The starting design was an antibody Fv, modelled against a gamma carbonic anhydrase family protein on a surface of helix, strand and loops. Every structure and binding outcome here was predicted by computer, and none was measured.

Target sequence: MVQSENIYKFHESIPKLGEDVFLAPGSKIIGDVFIGSNSSIWYNCVLRGDVNFIRVGSNTNIQDGTVVHVSSNGFSATGGGGAPTQIGDNVTIGHNATIHACTINNYSLIGMGAIVLDGAVINEMSFIAAGALVTPKTIVKEEELWAGNPAKYIRKINDKEKKLLLNTPQIYSNLRKQFLKK

Starting design: VH: EVQLLESGGGLVQPGGSLRLSCAASGFTFSNYLMSWVRQAPGKGLEWVSSILLDDSLIYYADSVKGRFTISRDNSKNTLYLQMNSLRAEDTAVYYCARLFYVTVDDDDYDDVWGQGTTVTVSS VL: QAVLTQPASLSASPGASASLTCTLRSGINVGDNSIYWYQQKPGSPPQYLLRYQSDSEKQQGSGVPSRFSGSKDASANAGILLISGLQSEDEADYYCMISQSRRGVFGGGTKLTVL

Predicted starting complex, target first:
């Protein structure tokens, strides 16, 4: 169940949630944010849609301590194209990530502690390794593994990695059901 | 045992429509990417369309975009292909296929093909 | 140009070996792509043989004899299906496939004749 302690209005914008979204204690969702059905936002995450909007798809998990923010026209390094943050369906974002003014497409995995910056585009079924720094305007193509600081292309993902990307959203979808029962 | 059974083929006039169905059994249908592949008489295999585990990502060959619609019903273990605006060059055997290159299941990656259903587009 | 190119036909004697090639178009690196192989006999649907990415990432289809094996020739930008100890029942059409952005792409096929 959604709790009022997690939801914060900014001006006339109130976050909107699909059905059965789990917001863990300590998570803060502010302003112009939409989160699709069956998604889970874990402990102490911050999603702040104040100077632009945040969209999160369905069956997506954003893990503990992750910060999601946006940029306004006056501060965007991209010249406009990456000002909001858009996260697709079935995305996995690991613990303590920083997601800022970028696009993350379906079935991608963002490793714990990774940083994804303004105007970056993470295409479908891509794997960003733990601790990687994805610099502004970087385009990660479908099914690519990127790692390092700054992040660079390593190789195409293998079969075991594809399985991980496909399975993790379901694992978290089931896990959030257990938390919602209470 | 894993099985795929196609149905819905037949004779149709150019511009007509057909809906193909594929009943799946013997595996967890919702865990697999599913595809349609066709083969015109005397010709090679041509991939037509694929649909991911859920229907969030769908892909079509350029030759069928805008005319064909792939869909699935995971509760009925059934794959569909709605074919509209049919042309003579769509005449082929249509195979339902489990292409294992995208799945959540363990180390069983065997591809599975149906027996095919024949579509004939002629006046 | 075609994404995958296979020779239209190949002949070999019983007991010999046949090496079937699947050449990827310039700009698509064979090293980045698992190569899938299928056998098709007249009047029948295709049957999965094997896939090959590397010696550590490959898979033989269930019931497919070990005389069928996959490899790659990086200098030719090609996948290879090797059939050793050819038998008359190996006479068939052979297709290669790759996945490009989750779209299946088939080669034109090779007709193998065992004389």
């Amino acid at each position: 169940m959604v709790q009022s302690e997690n939801i914060y209005k900014f001006h006339e914008s109130i976050p909107k949630l699909g059905e059965d979204v789990f917001l863990a204690p300590g998570s803060k969702i502010i302003g112009d944010v939409f989160i699709g059905s069956n998604s889970s936002i874990w402990y102490n995450c911050v999603l702040r849609g104040d100077v632009n909007f945040i969209r999160v798809g369905s069956n997506t998990n954003i893990q503990d301590g992750t910060v999601v923010h946006v940029s306004s026209n006056g501060f965007s390094a991209t010249g406009g194209g990456g000002a909001p943050t858009q996260i697709g369906d079935n995305v996995t974002i690991g613990h303590n990530a920083t997601i800022h003014a970028c696009t993350i497409n379906n079935y991608s995995l963002i490793g714990m502690g990774a940083i994804v910056l303004d105007g970056a585009v993470i295409n479908e079924m891509s794997f960003i390794a733990a601790g990687a720094l994805v610099t502004p305007k970087t385009i990660v193509k479908e099914e690519e593994l990127w790692a390092g600081n700054p992040a660079k292309y390593i190789r195409k993902i293998n079969d075991k990695e594809k399985k991980l990307l496909l399975n993790t959203p379901q694992i978290y979808s089931n896990l959030r059901k257990q938390f919602l029962k209470k | 045992e894993v099985q795929l059974l196609e149905s819905g083929g037949g004779l149709v006039q150019p511009g007509g429509s057909l809906r193909l169905s594929c009943a799946a059994s013997g595996f967890t249908f919702s865990n697999y990417l599913m595809s349609w592949v066709r083969q015109a008489p005397g010709k090679g295999l041509e991939w037509v369309s694929s649909i991911l585990l859920d229907d969030s990502l769908i892909y079509y060959a350029d030759s069928v975009k805008g005319r064909f619609t792939i869909s699935r019903d995971n509760s009925k273990n059934t794959l569909y292909l709605q074919m509209n605006s049919l042309r003579a060059e769509d005449t082929a055997v249509y195979y339902c296929a489990r292409l294992f290159y995208v799945t959540v299941d363990d180390d069983d990656y065997d591809d599975v093909w149906g027996q095919g259903t024949t579509v004939t587009v002629s006046s | 140009q075609a994404v995958l190119t296979q020779p239209a036909s190949l002949s070999a004697s019983p007991g010999a070996s046949a090496s079937l090639t699947c050449t990827l178009r310039s700009g698509i690196n064979v090293g980045d792509n698992s190569i899938y192989w299928y056998q098709q006999k007249p009047g029948s649907p295709p049957q999965y043989l094997l896939r090959y990415q590397s010696d550590s990432e490959k898979q033989q289809g269930s019931g497919v004899p070990s005389r069928f094996s996959g490899s790659k020739d990086a200098s030719a930008n090609a996948g290879i299906l090797l059939i050793s100890g050819l038998q008359s029942e190996d006479e068939a059409d052979y297709y290669c496939m790759i996945s490009q952005s989750r779209r299946g792409v088939f080669g034109g096929g090779t007709k193998l004749t065992v004389l």

Numbering is sequential along each chain, and binder residues are marked VH or VL. In CDR-H2, VH Leu52, Leu53 and Leu57 rested on target Tyr107, Leu166 and Glu124, respectively, while CDR-H3 met the helix at target Lys163, Leu166 and Asn167. VL Asp32 lay against target Lys156, VL Arg51 and Glu57 met target Asp159, and CDR-L3 engaged target Glu142 and Glu143.

Step 1 combined VH Ser30Gly, Phe100Tyr and Val104Leu with VL Asn33Asp. Of the old residues, only VH Val104 had steady contacts, with target Leu166 and Asn167. With these swaps, the complex was predicted to form more readily, and the variant became the parent sequence. VH Leu104 kept both contacts, VH Tyr100 grazed target Asp159, and the other two made no steady contact. VL Asp32 gained a hydrogen bond to target Tyr153 and VL Arg102 a salt bridge to target Glu124, while VH Leu53 left target Leu166. The longer leucine may have fitted the helix better, but no swap was isolated.

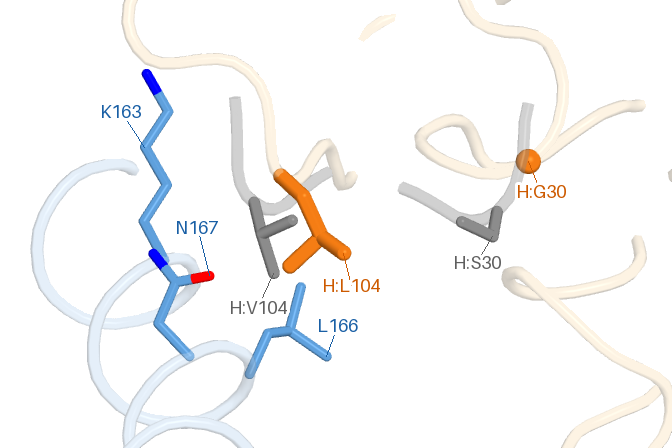
VH Val104Leu and Ser30Gly, with old side chains gray, new ones orange, and target Lys163, Leu166 and Asn167 blue. The close-ups each come from a single predicted structure, whose polar contacts are dashed; the text follows the consensus of the predictions, so the two can differ.

Step 2 paired VH Tyr100Asn with VL Asp32Trp. The tyrosine had grazed target Asp159, and the aspartate had contacted target Tyr153 and Lys156. The prediction was a large regression from the parent sequence, which was kept. No reliable pose emerged, though a bulky indole plausibly suited this polar site less than a carboxylate.

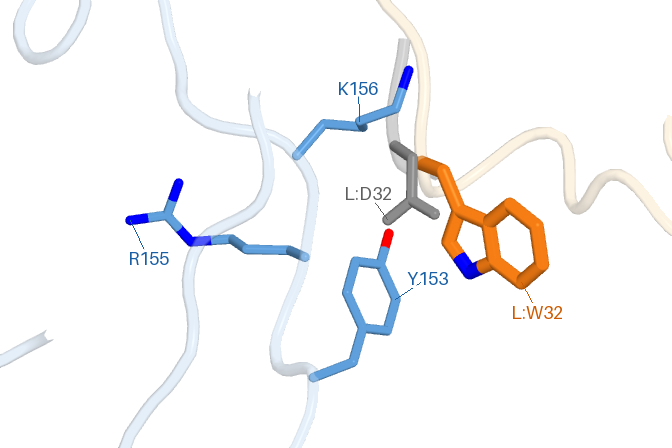
VL Asp32Trp overlaid on the parent pose, with target Tyr153, Arg155 and Lys156.

Step 3 made VH Leu52Tyr and Asp106Pro with VL Asp33Leu and Arg51Gly. VH Leu52 had brushed target Leu166, the VH Asp106 backbone had hydrogen-bonded to target Lys163, and VL Arg51 had paired with target Asp159. VL Asp33 had no steady partner. The set was a large loss for predicted binding and was dropped. The variant could not be placed confidently, but a proline-constrained loop or the missing salt bridge could have contributed.

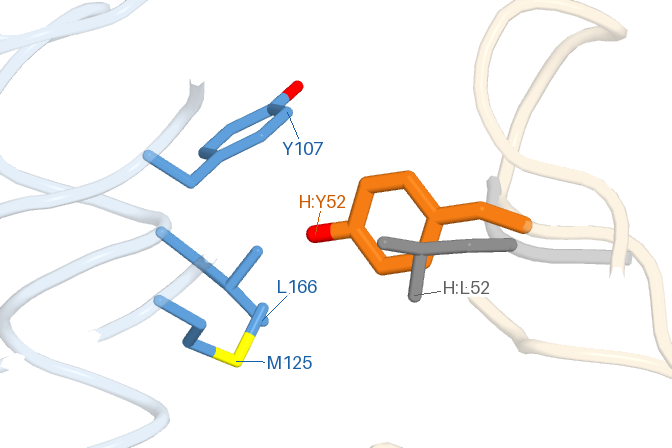
VH Leu52Tyr overlaid on the parent pose, with target Tyr107, Met125 and Leu166.

Step 4 tried VH Asp105Leu and VL Arg102Tyr. The aspartate's backbone had bonded to target Lys163, while the arginine had bridged target Glu124, Glu142 and Glu143 and leaned on Met125. With both swaps present, modelled binding appeared greatly diminished, and the parent sequence stood. The pose was uncertain, but neutral tyrosine probably could not replace a positive charge among those glutamates.

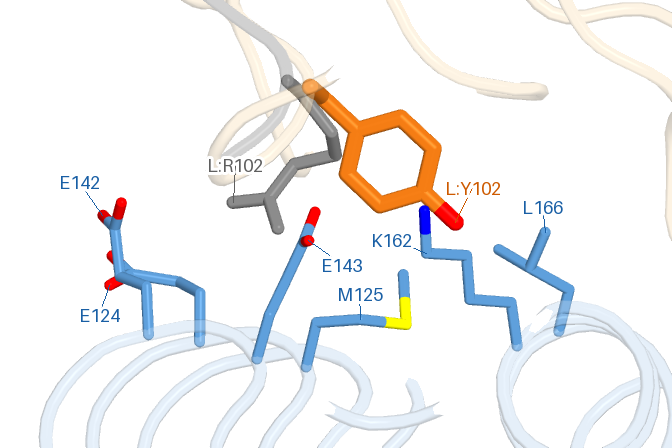
VL Arg102Tyr with target Glu124, Met125, Glu142 and Glu143.

Step 5 introduced VH Tyr101His and VL Asp33Lys. The tyrosine had lightly touched target Asp159 and Lys162, and the aspartate had no steady contact. Judged against the parent sequence, the pair conferred much weaker predicted binding and was discarded. With no dependable pose, the contacts did not explain why.

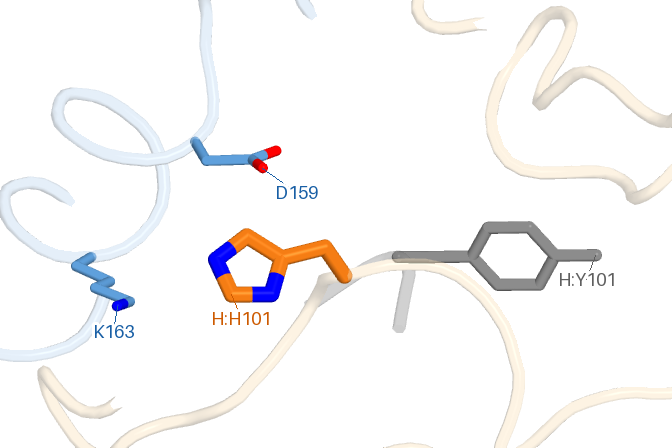
VH Tyr101His overlaid on the parent pose, with target Asp159 and Lys163.

Step 6 made VH Ser56Ala and Tyr101Arg. The serine had skimmed target Tyr107, and the tyrosine target Asp159 and Lys162. The complex was expected to form more readily, and both swaps were carried forward. VH Ala56 still only skimmed target Tyr107, but VH Arg101 lay against target Asp159 in a salt bridge. VH Leu57 reached target Met125, and VH Asp106 traded its backbone bond to target Lys163 for a salt bridge. Better charge pairing was a plausible reason, although neither swap was tested alone.

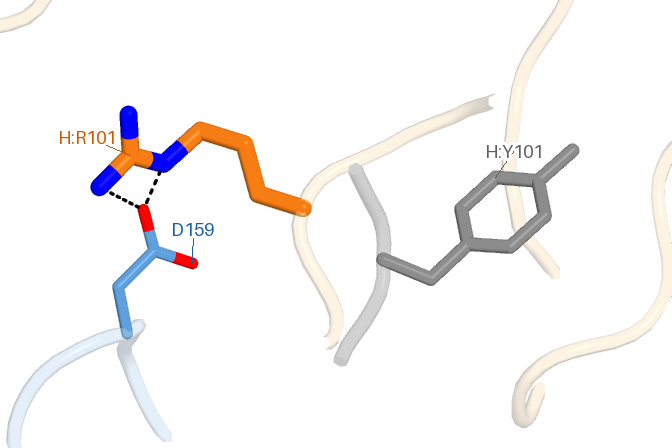
VH Tyr101Arg with target Asp159.

Step 7 combined VH Leu53Pro and Leu104Val, whose leucines had rested on target Tyr107 and Leu166, respectively. This was computed to be a steep regression, so the parent sequence stayed. No clear pose was found; proline may have distorted CDR-H2 while valine shortened the reach of CDR-H3.

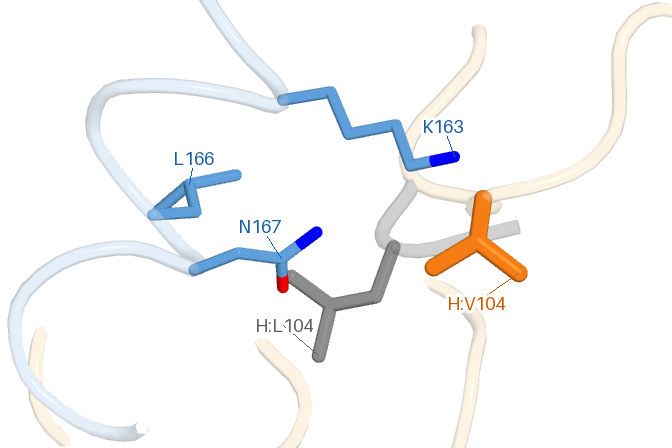
VH Leu104Val overlaid on the parent pose, with target Lys163, Leu166 and Asn167.

Step 8 joined VH Leu57Phe, Arg101Asn and Leu104Arg to VL Arg103Pro. VH Leu57 had covered target Tyr107, Glu124 and Met125, and VH Leu104 target Leu166. The VH and VL arginines had paired with target Asp159 and Glu142, respectively. The combination was a heavy predicted loss for binding and was set aside. Its placement was unreliable, but removing salt bridges and putting a charge against a hydrophobic residue were both likely costs.

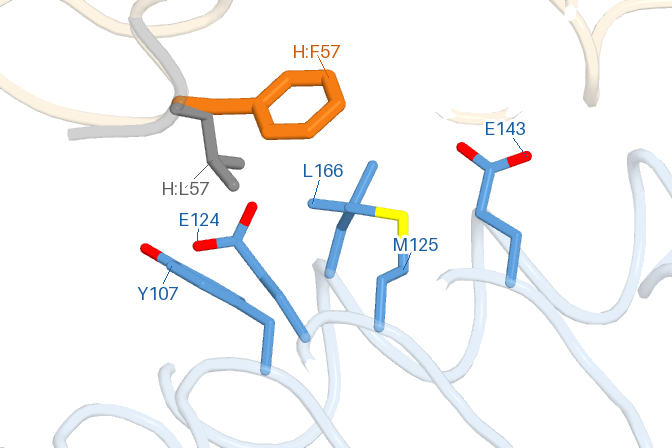
VH Leu57Phe overlaid on the parent pose, with target Tyr107, Glu124 and Met125.

Step 9 made VH Leu53Met and Arg101Tyr with VL Asp33Asn and Gln100Asp. VH Leu53 had contacted target Tyr107, VH Arg101 had paired with target Asp159, and VL Asp33 by now bridged to target Lys156. VL Gln100 had no steady partner. Under these swaps, computed binding appeared sharply reduced, and none was kept. No trustworthy pose resulted, and the lost charge pairs could not be separated from the other changes.

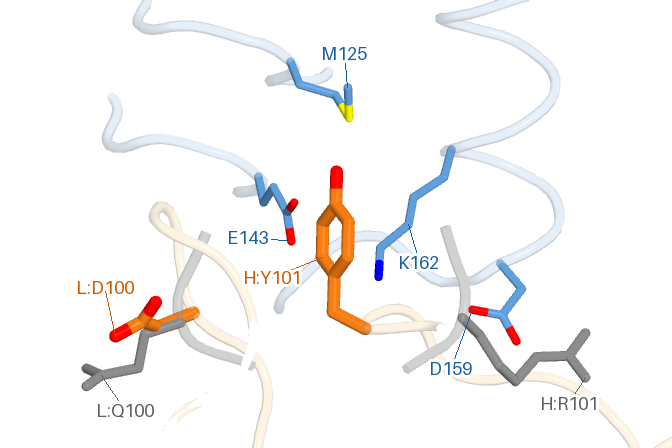
VH Arg101Tyr and VL Gln100Asp overlaid on the parent pose, with target Met125, Glu143, Asp159 and Lys162.

Step 10 paired VH Leu57Lys with VH Arg101Asn. The leucine had lain across target Tyr107, Glu124 and Met125, and the arginine against target Asp159. Relative to the parent sequence, they conferred far poorer predicted binding and were dropped. The pose was unresolved; lysine may have suited the partly hydrophobic patch poorly, and asparagine offered neither charge nor much packing surface.

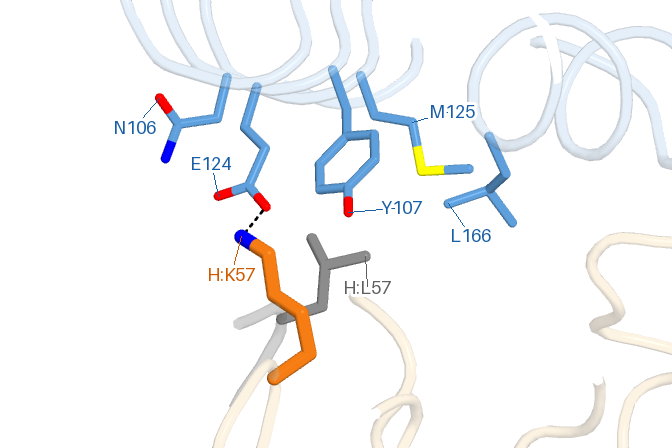
VH Leu57Lys with target Tyr107, Glu124 and Met125.

Step 11 tried VH Asp105Ser and Asp106Arg. The first aspartate had brushed target Lys163, and the second had formed a salt bridge with it. The complex was predicted to form far less readily, leaving the parent sequence in place. Repulsion between arginine and that lysine was a reasonable inference, though no firm pose supported it.

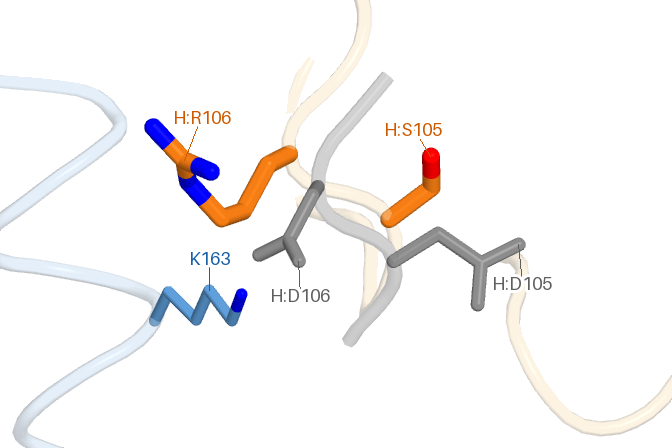
VH Asp106Arg and Asp105Ser overlaid on the parent pose, with target Lys163.

Step 12 made VH Arg101Tyr and Leu104Val, replacing residues that had contacted target Asp159 and Leu166, respectively. The modelled result was a large regression, and the pair was not retained. The variant had no convincing pose. Both residues had been present in the starting design, so their cost probably depended on the surrounding sequence.

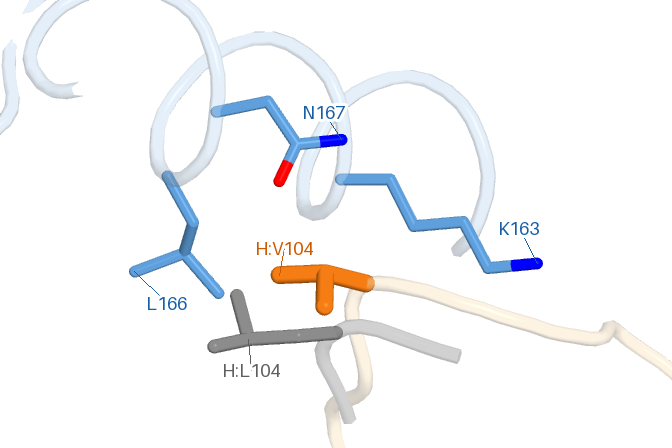
VH Leu104Val with target Lys163, Leu166 and Asn167.

Step 13 combined VH Leu53Gly, Ala56Gly and Leu104Pro with VL Arg102Leu. VH Leu53 and, faintly, VH Ala56 had touched target Tyr107, VH Leu104 target Leu166, and VL Arg102 the target's glutamate cluster and Met125. These swaps were a major loss for expected binding and were discarded. No settled pose emerged, perhaps because hydrophobic packing and charge pairing were stripped away together.

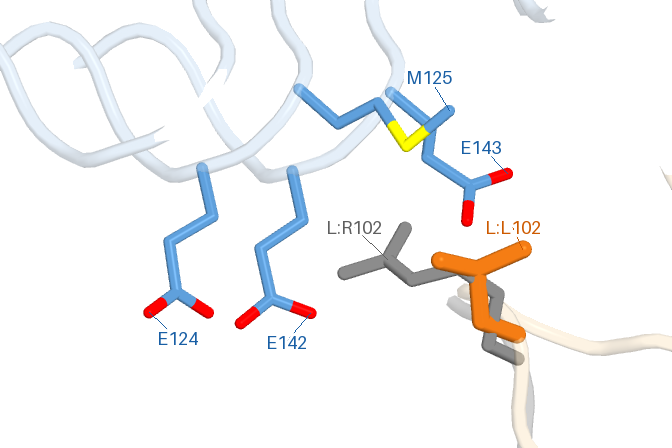
VL Arg102Leu with target Glu124, Met125, Glu142 and Glu143.

Step 14 paired VH Arg101Tyr with VL Ser99Trp. The arginine had bridged to target Asp159, and the serine had no steady contact. In their presence, predicted binding appeared greatly enhanced, and both were kept. VH Tyr101 lay against target Glu143 and Lys162, hydrogen-bonding to the former and making a backbone hydrogen bond with the latter. VH Tyr100 now bonded to target Asp159 and VH Val102 met target Lys162, while VH Leu57 lost target Met125 and VL Asp33 its bridge to target Lys156. VL Trp99 made no steady target contact. Since VH Arg101Tyr had fared badly in other combinations, the tryptophan may have helped position CDR-H3, but it was never tested alone.

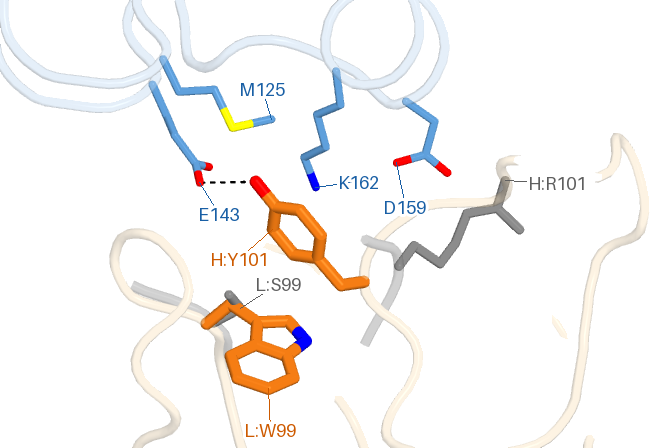
VH Arg101Tyr and VL Ser99Trp with target Met125, Glu143, Asp159 and Lys162.

That variant was the best overall, with far better predicted binding than the start and a moderately confident interface. It carried VH Ser30Gly, Ser56Ala, Phe100Tyr and Val104Leu, plus VL Asn33Asp and Ser99Trp.

Final design: VH: EVQLLESGGGLVQPGGSLRLSCAASGFTFGNYLMSWVRQAPGKGLEWVSSILLDDALIYYADSVKGRFTISRDNSKNTLYLQMNSLRAEDTAVYYCARLYYVTLDDDDYDDVWGQGTTVTVSS VL: QAVLTQPASLSASPGASASLTCTLRSGINVGDDSIYWYQQKPGSPPQYLLRYQSDSEKQQGSGVPSRFSGSKDASANAGILLISGLQSEDEADYYCMIWQSRRGVFGGGTKLTVL

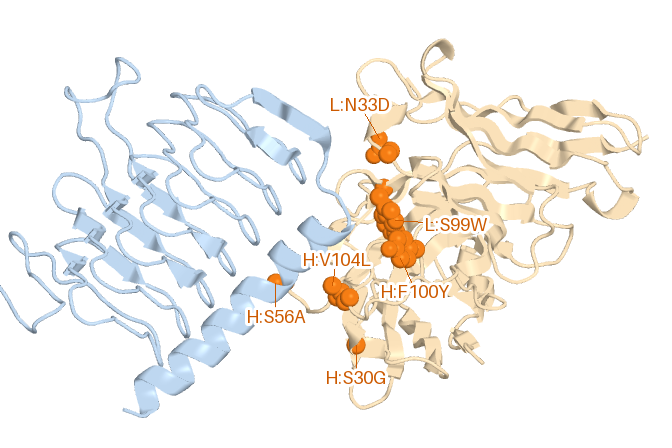
The final complex, with the target pale blue, the binder pale orange and side chains that differ from the start as orange spheres.

The predictions favored matched charges: arginines at VL 102 and 103 for the target's Glu124, Glu142 and Glu143 cluster, aspartate at VH 106 for target Lys163, and aspartate at VL 32 for target Tyr153 and Lys156. They favored leucines at VH 52, 57 and 104 over target Tyr107 and Leu166. Hydrogen-bonding tyrosines at VH 100 and 101 suited target Asp159, Glu143 and Lys162 when VL Trp99 was present; without it, the best design had arginine at VH 101. They disfavored variants that removed the VL arginines, reversed the charge facing target Lys163, or put charges in the hydrophobic contacts or prolines in the contacting loops. Every step changed several residues, so each of these preferences remained an inference.